The starting design is a nanobody that sits against an antibiotic biosynthesis monooxygenase from Glycomycetaceae, covering a helical patch and reaching into an adjoining loop with CDR3. Every structure and binding effect described here is computed, not measured.

Target: MLVVYRFAVSEGEADTFSRDAEGALGALASCDGYLRGGLGRAVDDFSDGDDTAWMLWTEWNGVGSYRRALSNFQVKMATPLLSRALPEASGFEVLAECEPGAEPVRTDSDRTADPDEARREAAR

Starting nanobody: QVQLVETGGGLVQPGGSLRLSCAASGFTFSDSWMGWARQVPGKGLEWVSYISTDGDTYYQDSVKGRFTISRDNAKSTVYLQMNSLKPEDTAVYYCATDRFDEALFRETLSWGQGTQVTVSS

The two are predicted to dock like this:
Amino acid sequence: MLVVYRFAVSEGEADTFSRDAEGALGALASCDGYLRGGLGRAVDDFSDGDDTAWMLWTEWNGVGSYRRALSNFQVKMATPLLSRALPEASGFEVLAECEPGAEPVRTDSDRTADPDEARREAAR
Amino acid sequence: QVQLVETGGGLVQPGGSLRLSCAASGFTFSDSWMGWARQVPGKGLEWVSYISTDGDTYYQDSVKGRFTISRDNAKSTVYLQMNSLKPEDTAVYYCATDRFDEALFRETLSWGQGTQVTVSS
Repeated sequence: MLVVYRFAVSEGEADTFSRDAEGALGALASCDGYLRGGLGRAVDDFSDGDDTAWMLWTEWNGVGSYRRALSNFQVKMATPLLSRALPEASGFEVLAECEPGAEPVRTDSDRTADPDEARREAAR
Repeated sequence: QVQLVETGGGLVQPGGSLRLSCAASGFTFSDSWMGWARQVPGKGLEWVSYISTDGDTYYQDSVKGRFTISRDNAKSTVYLQMNSLKPEDTAVYYCATDRFDEALFRETLSWGQGTQVTVSS
């Protein structure tokens, strides 16, 4: 299960946004079923004070663990930041994964109610 | 359309009490977390209290033991009972709902207009 948040952030807000986004990422990372995630900024150079695209992504062992994480109190405290995300679909099934130097491996859907279903994907 | 309407703010002396109410409409109230945040003058928003769909309650440390959040699903209303009020509790108090948006597959926030609470001797 992959979740992607996209943001438009002005230069004047970048430092504050980055700090808050790191806090949100840390809260999500403390939850059961979190696999990995990160915070990124567009490498593009805009010519003026236009907003820059930022992205926060997280990976989960299943839909169930992600949805349970949204009830965690520390994650609730981060919701004001996360709710600023652009109105785009955020949840994605991971259909294939590839480790460094390996062949791509197809994965089954993580739409099971039990996050332990991700054990099949993690064993690859 | 989600609507949240706060009432019950006002001017009160230190040590006094107020009870805030938030009437909700435009969503399935019983399926949503409800909460209160406050805007302290010269500072950003800060969380005060949350109540889960199952009735579990959460409080900021500075209000524990003084404030009580509750909900009435039949009336689609959330409450904040504020006792032993202090000058530092002076703020605009906002009702909020934190709902899962199935189309976006993530949490979204909705806010009320706020109600002023002023604690002054």

With each chain numbered sequentially, the binder's Trp33, Trp47, Tyr50 and Tyr58 gather around target Phe73, Lys76 and Met77. CDR3 holds Lys76 between two acidic side chains and extends to target Ala85 through Gly91.

## Trial 1: Positions 100 and 107

The CDR3 edits are phenylalanine 100 to aspartate and glutamate 107 to tyrosine. Both original residues touch target Leu70; the phenylalanine also meets Arg67, and the glutamate pairs with Lys76. Following these edits, predicted binding is greatly reduced. No reliable pose emerges, perhaps because aspartate is a poor replacement for a ring covering leucine.

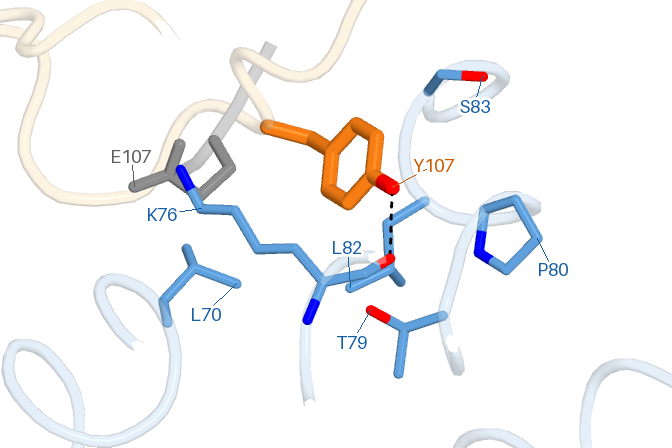
Glutamate 107 to tyrosine near target Leu70 and Lys76, with the old side chain gray, the new orange and target residues blue. In every panel, a dashed line is a polar contact in that particular model; some don't hold up in repeat predictions, and the text doesn't count them.

## Trial 2: Positions 50 and 107

Tyrosine 50 to leucine and glutamate 107 to leucine replace a packing partner and a salt-bridge partner of target Lys76. This binder is predicted to outperform the start and becomes the incumbent. Leu50 contacts target Phe73, Lys76 and Met77, Leu107 keeps Leu70, and binder Trp33 gains Phe73. Better hydrophobic packing may outweigh the lost salt bridge, though neither edit can be credited alone.

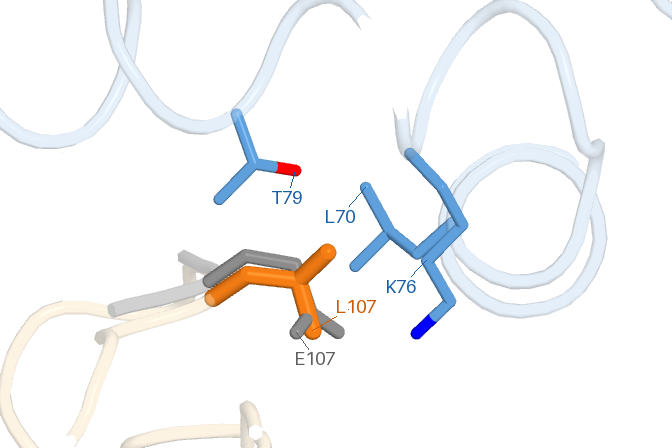
Glutamate 107 to leucine, with target Leu70, Lys76 and Thr79.

## Trial 3: Positions 58 and 105

Tyrosine 58 to glutamate replaces a ring on target Phe73 and Met77; phenylalanine 105 to serine replaces one among Met1, Val63, Tyr66 and Gly91. The modelled interaction loses much of its strength. The binder cannot be placed confidently, probably because polar side chains leave two largely nonpolar patches uncovered.

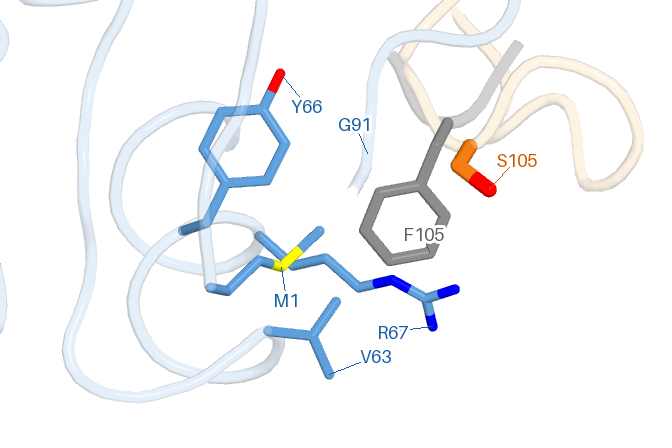
Phenylalanine 105 to serine, with target Met1, Val63 and Tyr66.

## Trial 4: Positions 33 and 106

Tryptophan 33 to aspartate accompanies arginine 106 to leucine. The tryptophan lies against target Phe73 and Lys76. The arginine touches target Tyr5 and hydrogen-bonds to Ser90 and the backbone of Ala85, Leu86 and Glu88. Predicted binding falls sharply, with no dependable pose. Leucine cannot supply those side-chain hydrogen bonds, although losing the indole may also matter.

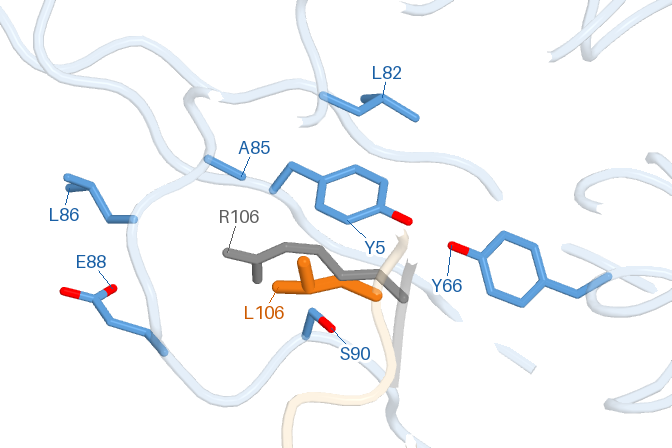
Arginine 106 to leucine, with target Tyr5, Ala85, Leu86 and Glu88.

## Trial 5: Positions 58 and 104

Tyrosine 58 to isoleucine changes the contact with target Phe73 and Met77, and leucine 104 to histidine that with Pro87 and Glu88. This variant is predicted to bind far less well than the incumbent. Ile58 keeps only Phe73, while His104 preserves the leucine's contacts, including backbone pairing with target Ser90. So modest a change hardly explains the drop.

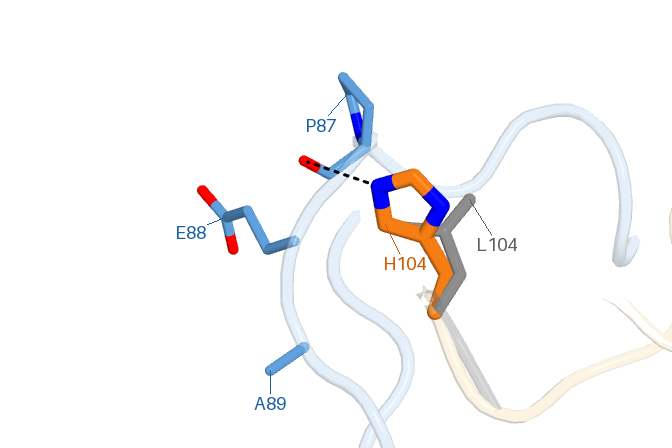
Leucine 104 to histidine, with target Pro87, Glu88 and Ala89.

## Trial 6: Positions 106 and 107

Arginine 106 to histidine alters the residue bonded to the target loop, and leucine 107 to tyrosine its neighbour on target Leu70. The computed interaction weakens greatly and has no settled pose. Histidine is probably too short to reproduce arginine's bonds, and tyrosine may crowd the helix.

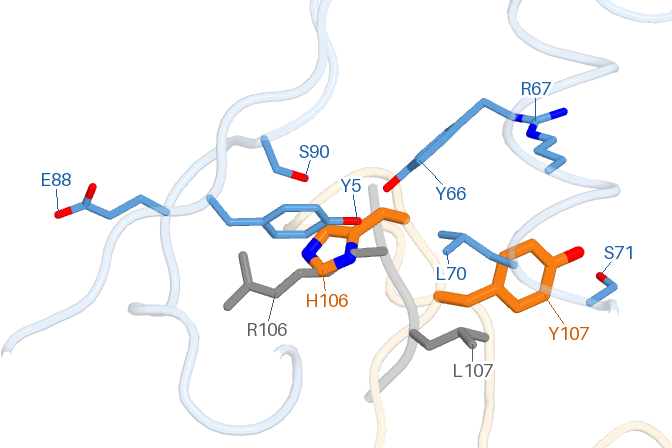
Arginine 106 to histidine and leucine 107 to tyrosine, with target Tyr5, Leu70 and Ser90.

## Trial 7: Positions 98 and 105

Aspartate 98 to phenylalanine replaces the remaining salt bridge to target Lys76, while phenylalanine 105 to tyrosine adds a hydroxyl near target Val63 and Tyr66. Following these edits, predicted binding is enhanced, and both carry forward. Phe98 rests against target Lys76 and Thr79, and Tyr105 keeps its predecessor's contacts. The lysine's hydrocarbon stem may be a useful packing surface, though either edit could account for the gain.

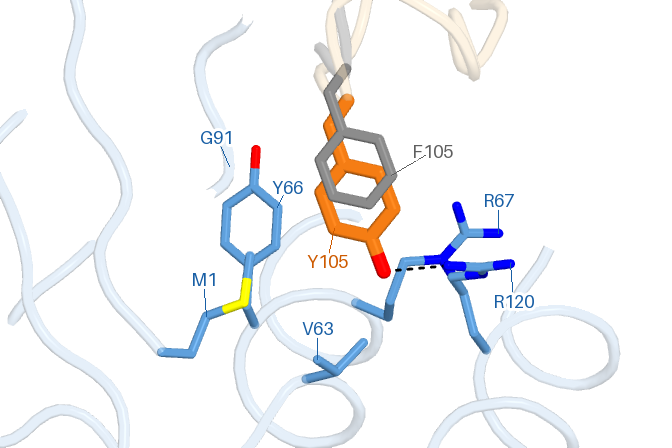
Phenylalanine 105 to tyrosine, with target Met1, Val63, Tyr66 and Gly91.

## Trial 8: Positions 50 and 109

Leucine 50 to phenylalanine and leucine 109 to phenylalanine enlarge residues touching target Phe73 and the Thr79–Pro80 pair, respectively. This binder falls far short of the incumbent in predicted binding. Phe109 keeps the same partners, but Phe50 shifts to target Met77, and binder Trp47 loses Pro80 and its hydrogen bond to Met77. The added bulk seems to disturb neighbouring packing.

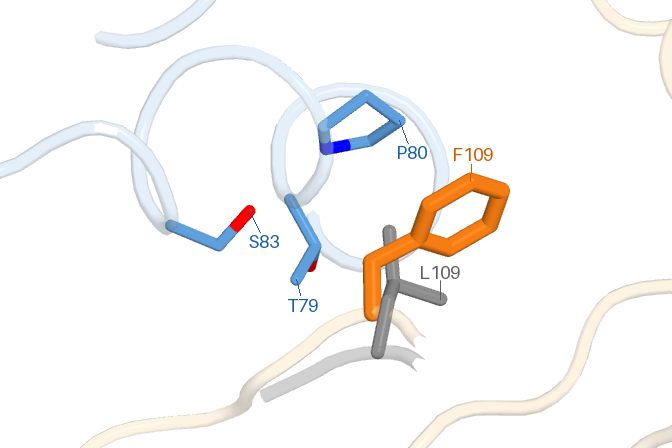
Leucine 109 to phenylalanine, with target Thr79, Pro80 and Ser83.

## Trial 9: Positions 100 and 106

Phenylalanine 100 to tyrosine modifies the ring on target Arg67 and Leu70, and arginine 106 to glycine removes the side chain bonded to the target loop. The predicted interaction is far weaker, with no trustworthy pose. Lost hydrogen bonds and a floppier CDR3 are plausible causes, but the new hydroxyl cannot be cleared.

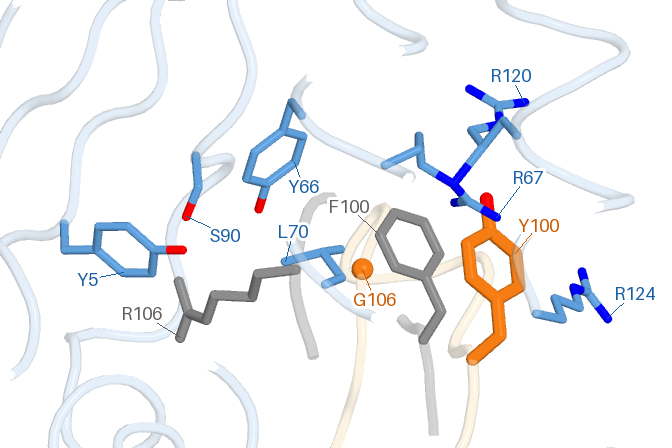
Arginine 106 to glycine and phenylalanine 100 to tyrosine, overlaid on the earlier pose with target Tyr5, Arg67 and Leu70.

## Trial 10: Positions 50 and 106

Leucine 50 to arginine and arginine 106 to leucine exchange the side chains facing target Phe73 and the target loop. After the swap, expected binding is greatly reduced, and placement is uncertain. Each site probably receives unsuitable chemistry: charge against an aromatic patch, hydrocarbon against backbone carbonyls.

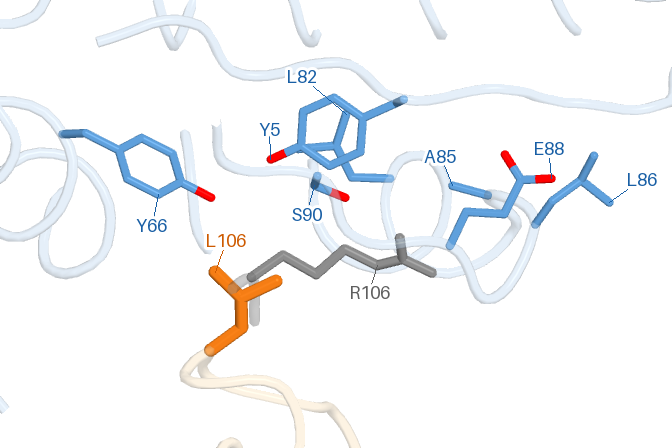
Arginine 106 to leucine, overlaid on the earlier pose with target Ala85, Leu86 and Glu88.

## Trial 11: Positions 98 and 104

Phenylalanine 98 to tyrosine alters the ring on target Lys76 and Thr79; leucine 104 to serine shortens the residue on Pro87 and Glu88. This binder is predicted to underperform the incumbent by a wide margin. Tyr98 retains its partners, but Ser104 only grazes target Ser90 and Gly91. Its lost packing and backbone pairing may loosen CDR3, and binder Trp47 also loses contacts.

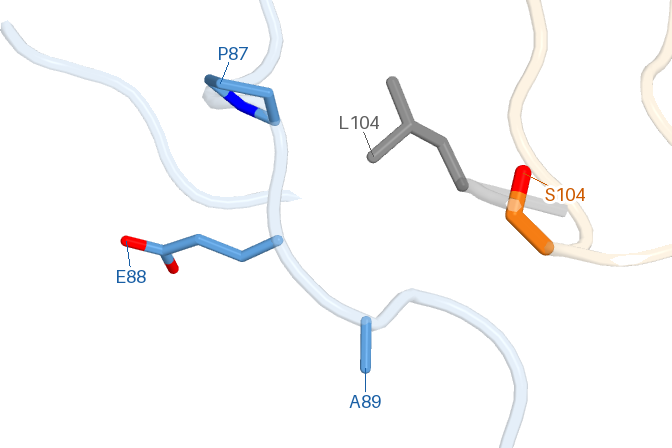
Leucine 104 to serine, with target Pro87, Glu88 and Ala89.

## Trial 12: Positions 59 and 108

Tyrosine 59 to leucine, in CDR2, and threonine 108 to glutamate, in CDR3, change residues without consistent target contacts. The modelled interaction gains strength, and this variant becomes the incumbent. Leu59 still has no steady partner and Glu108 merely brushes target Ser83, so the contacts do not explain the improvement.

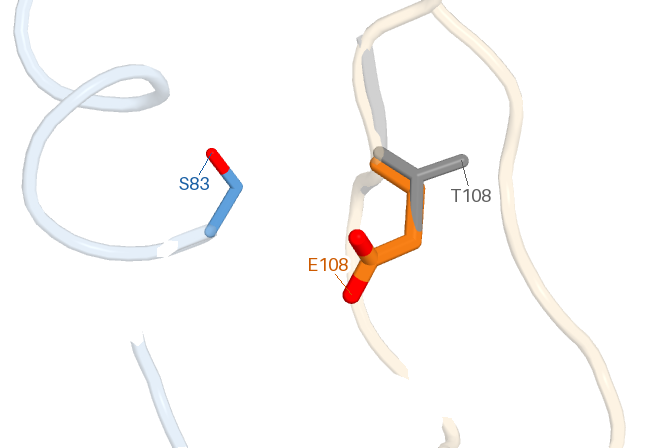
Threonine 108 to glutamate, with target Ser83.

## Trial 13: Positions 50 and 58

Leucine 50 to phenylalanine and tyrosine 58 to phenylalanine change two partners of target Phe73, the tyrosine also touching Met77. Following these edits, predicted binding drops steeply. Phe50 again moves to Met77, Phe58 keeps only Phe73, and binder Trp33, Asp56 and Leu107 all lose packing. Crowding at 50 is plausible, though the missing hydroxyl could contribute.

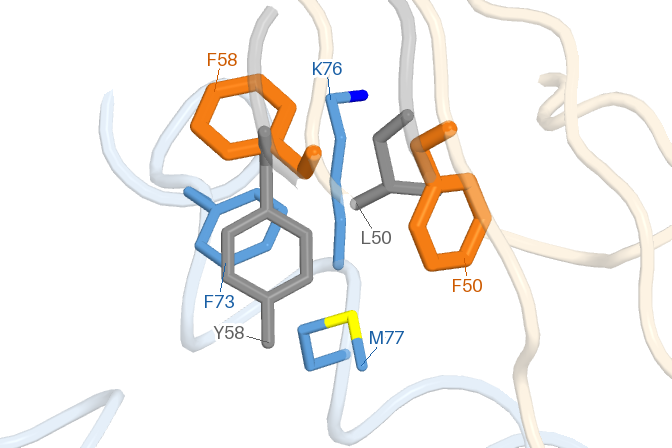
Leucine 50 to phenylalanine and tyrosine 58 to phenylalanine, with target Phe73, Lys76 and Met77.

## Trial 14: Positions 50 and 109

Leucine 50 to phenylalanine and leucine 109 to phenylalanine return on the newer incumbent, where the leucines still touch target Phe73, Thr79 and Pro80. The variant trails far behind in predicted binding. This time no convincing pose forms, consistent with limited room for one or both rings.

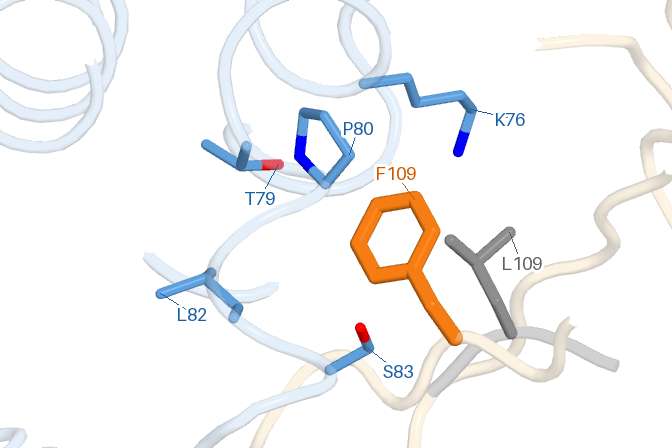
Leucine 109 to phenylalanine, with target Lys76, Thr79 and Pro80.

## Trial 15: Positions 98 and 109

Phenylalanine 98 to aspartate restores the original residue beside target Lys76 and Thr79, while leucine 109 to valine shortens the one on Thr79 and Pro80. The computed interaction loses considerable strength. Asp98 regains the salt bridge but leaves Thr79, Val109 trades Pro80 for target Ser83, and binder Leu107 loses Lys76. The charge pair apparently cannot repay the lost packing.

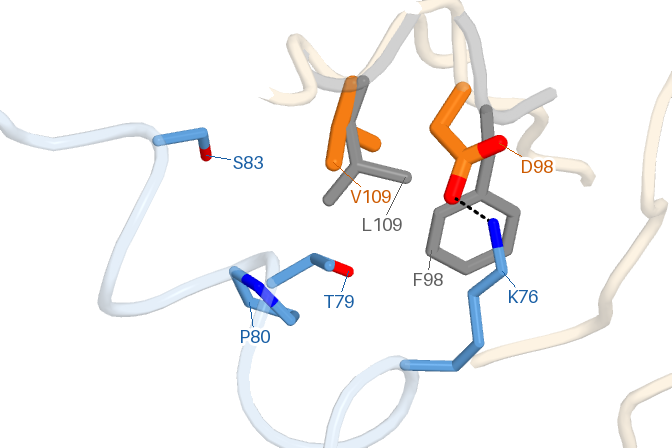
Leucine 109 to valine and phenylalanine 98 to aspartate, with target Lys76, Thr79, Pro80 and Ser83.

## What the target wants

The best design comes from trial 12 and is predicted to bind far better than the start. It carries Leu50, Leu59, Phe98, Tyr105, Leu107 and Glu108.

Final nanobody: QVQLVETGGGLVQPGGSLRLSCAASGFTFSDSWMGWARQVPGKGLEWVSLISTDGDTYLQDSVKGRFTISRDNAKSTVYLQMNSLKPEDTAVYYCATFRFDEALYRLELSWGQGTQVTVSS

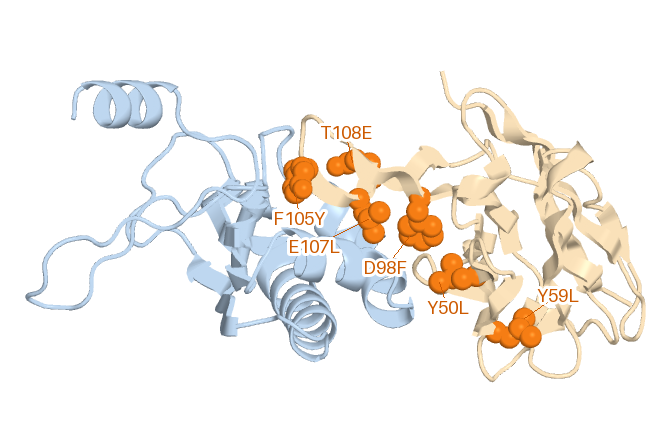
The final complex, with the target pale blue, the binder pale orange and side chains differing from the start as orange spheres.

Because the edits came in pairs, individual preferences remain inferences. Over the target's helices, the predictions favor a closely fitted nonpolar surface: aromatics at binder positions 33, 47, 58, 98 and 100, and leucines at 50, 107 and 109. Around target Lys76, they lean toward packing over salt bridges. Along the target loop, they favor binder Leu104 with its backbone pairing, an aromatic at 105, and Arg106 donating hydrogen bonds to the backbone. Binder Leu59 and Glu108 help as a pair, for unclear reasons.

The predictions argue against replacing Arg106 or Leu104, enlarging Leu50, resizing Leu109, or exchanging interface aromatics for acidic or small polar residues.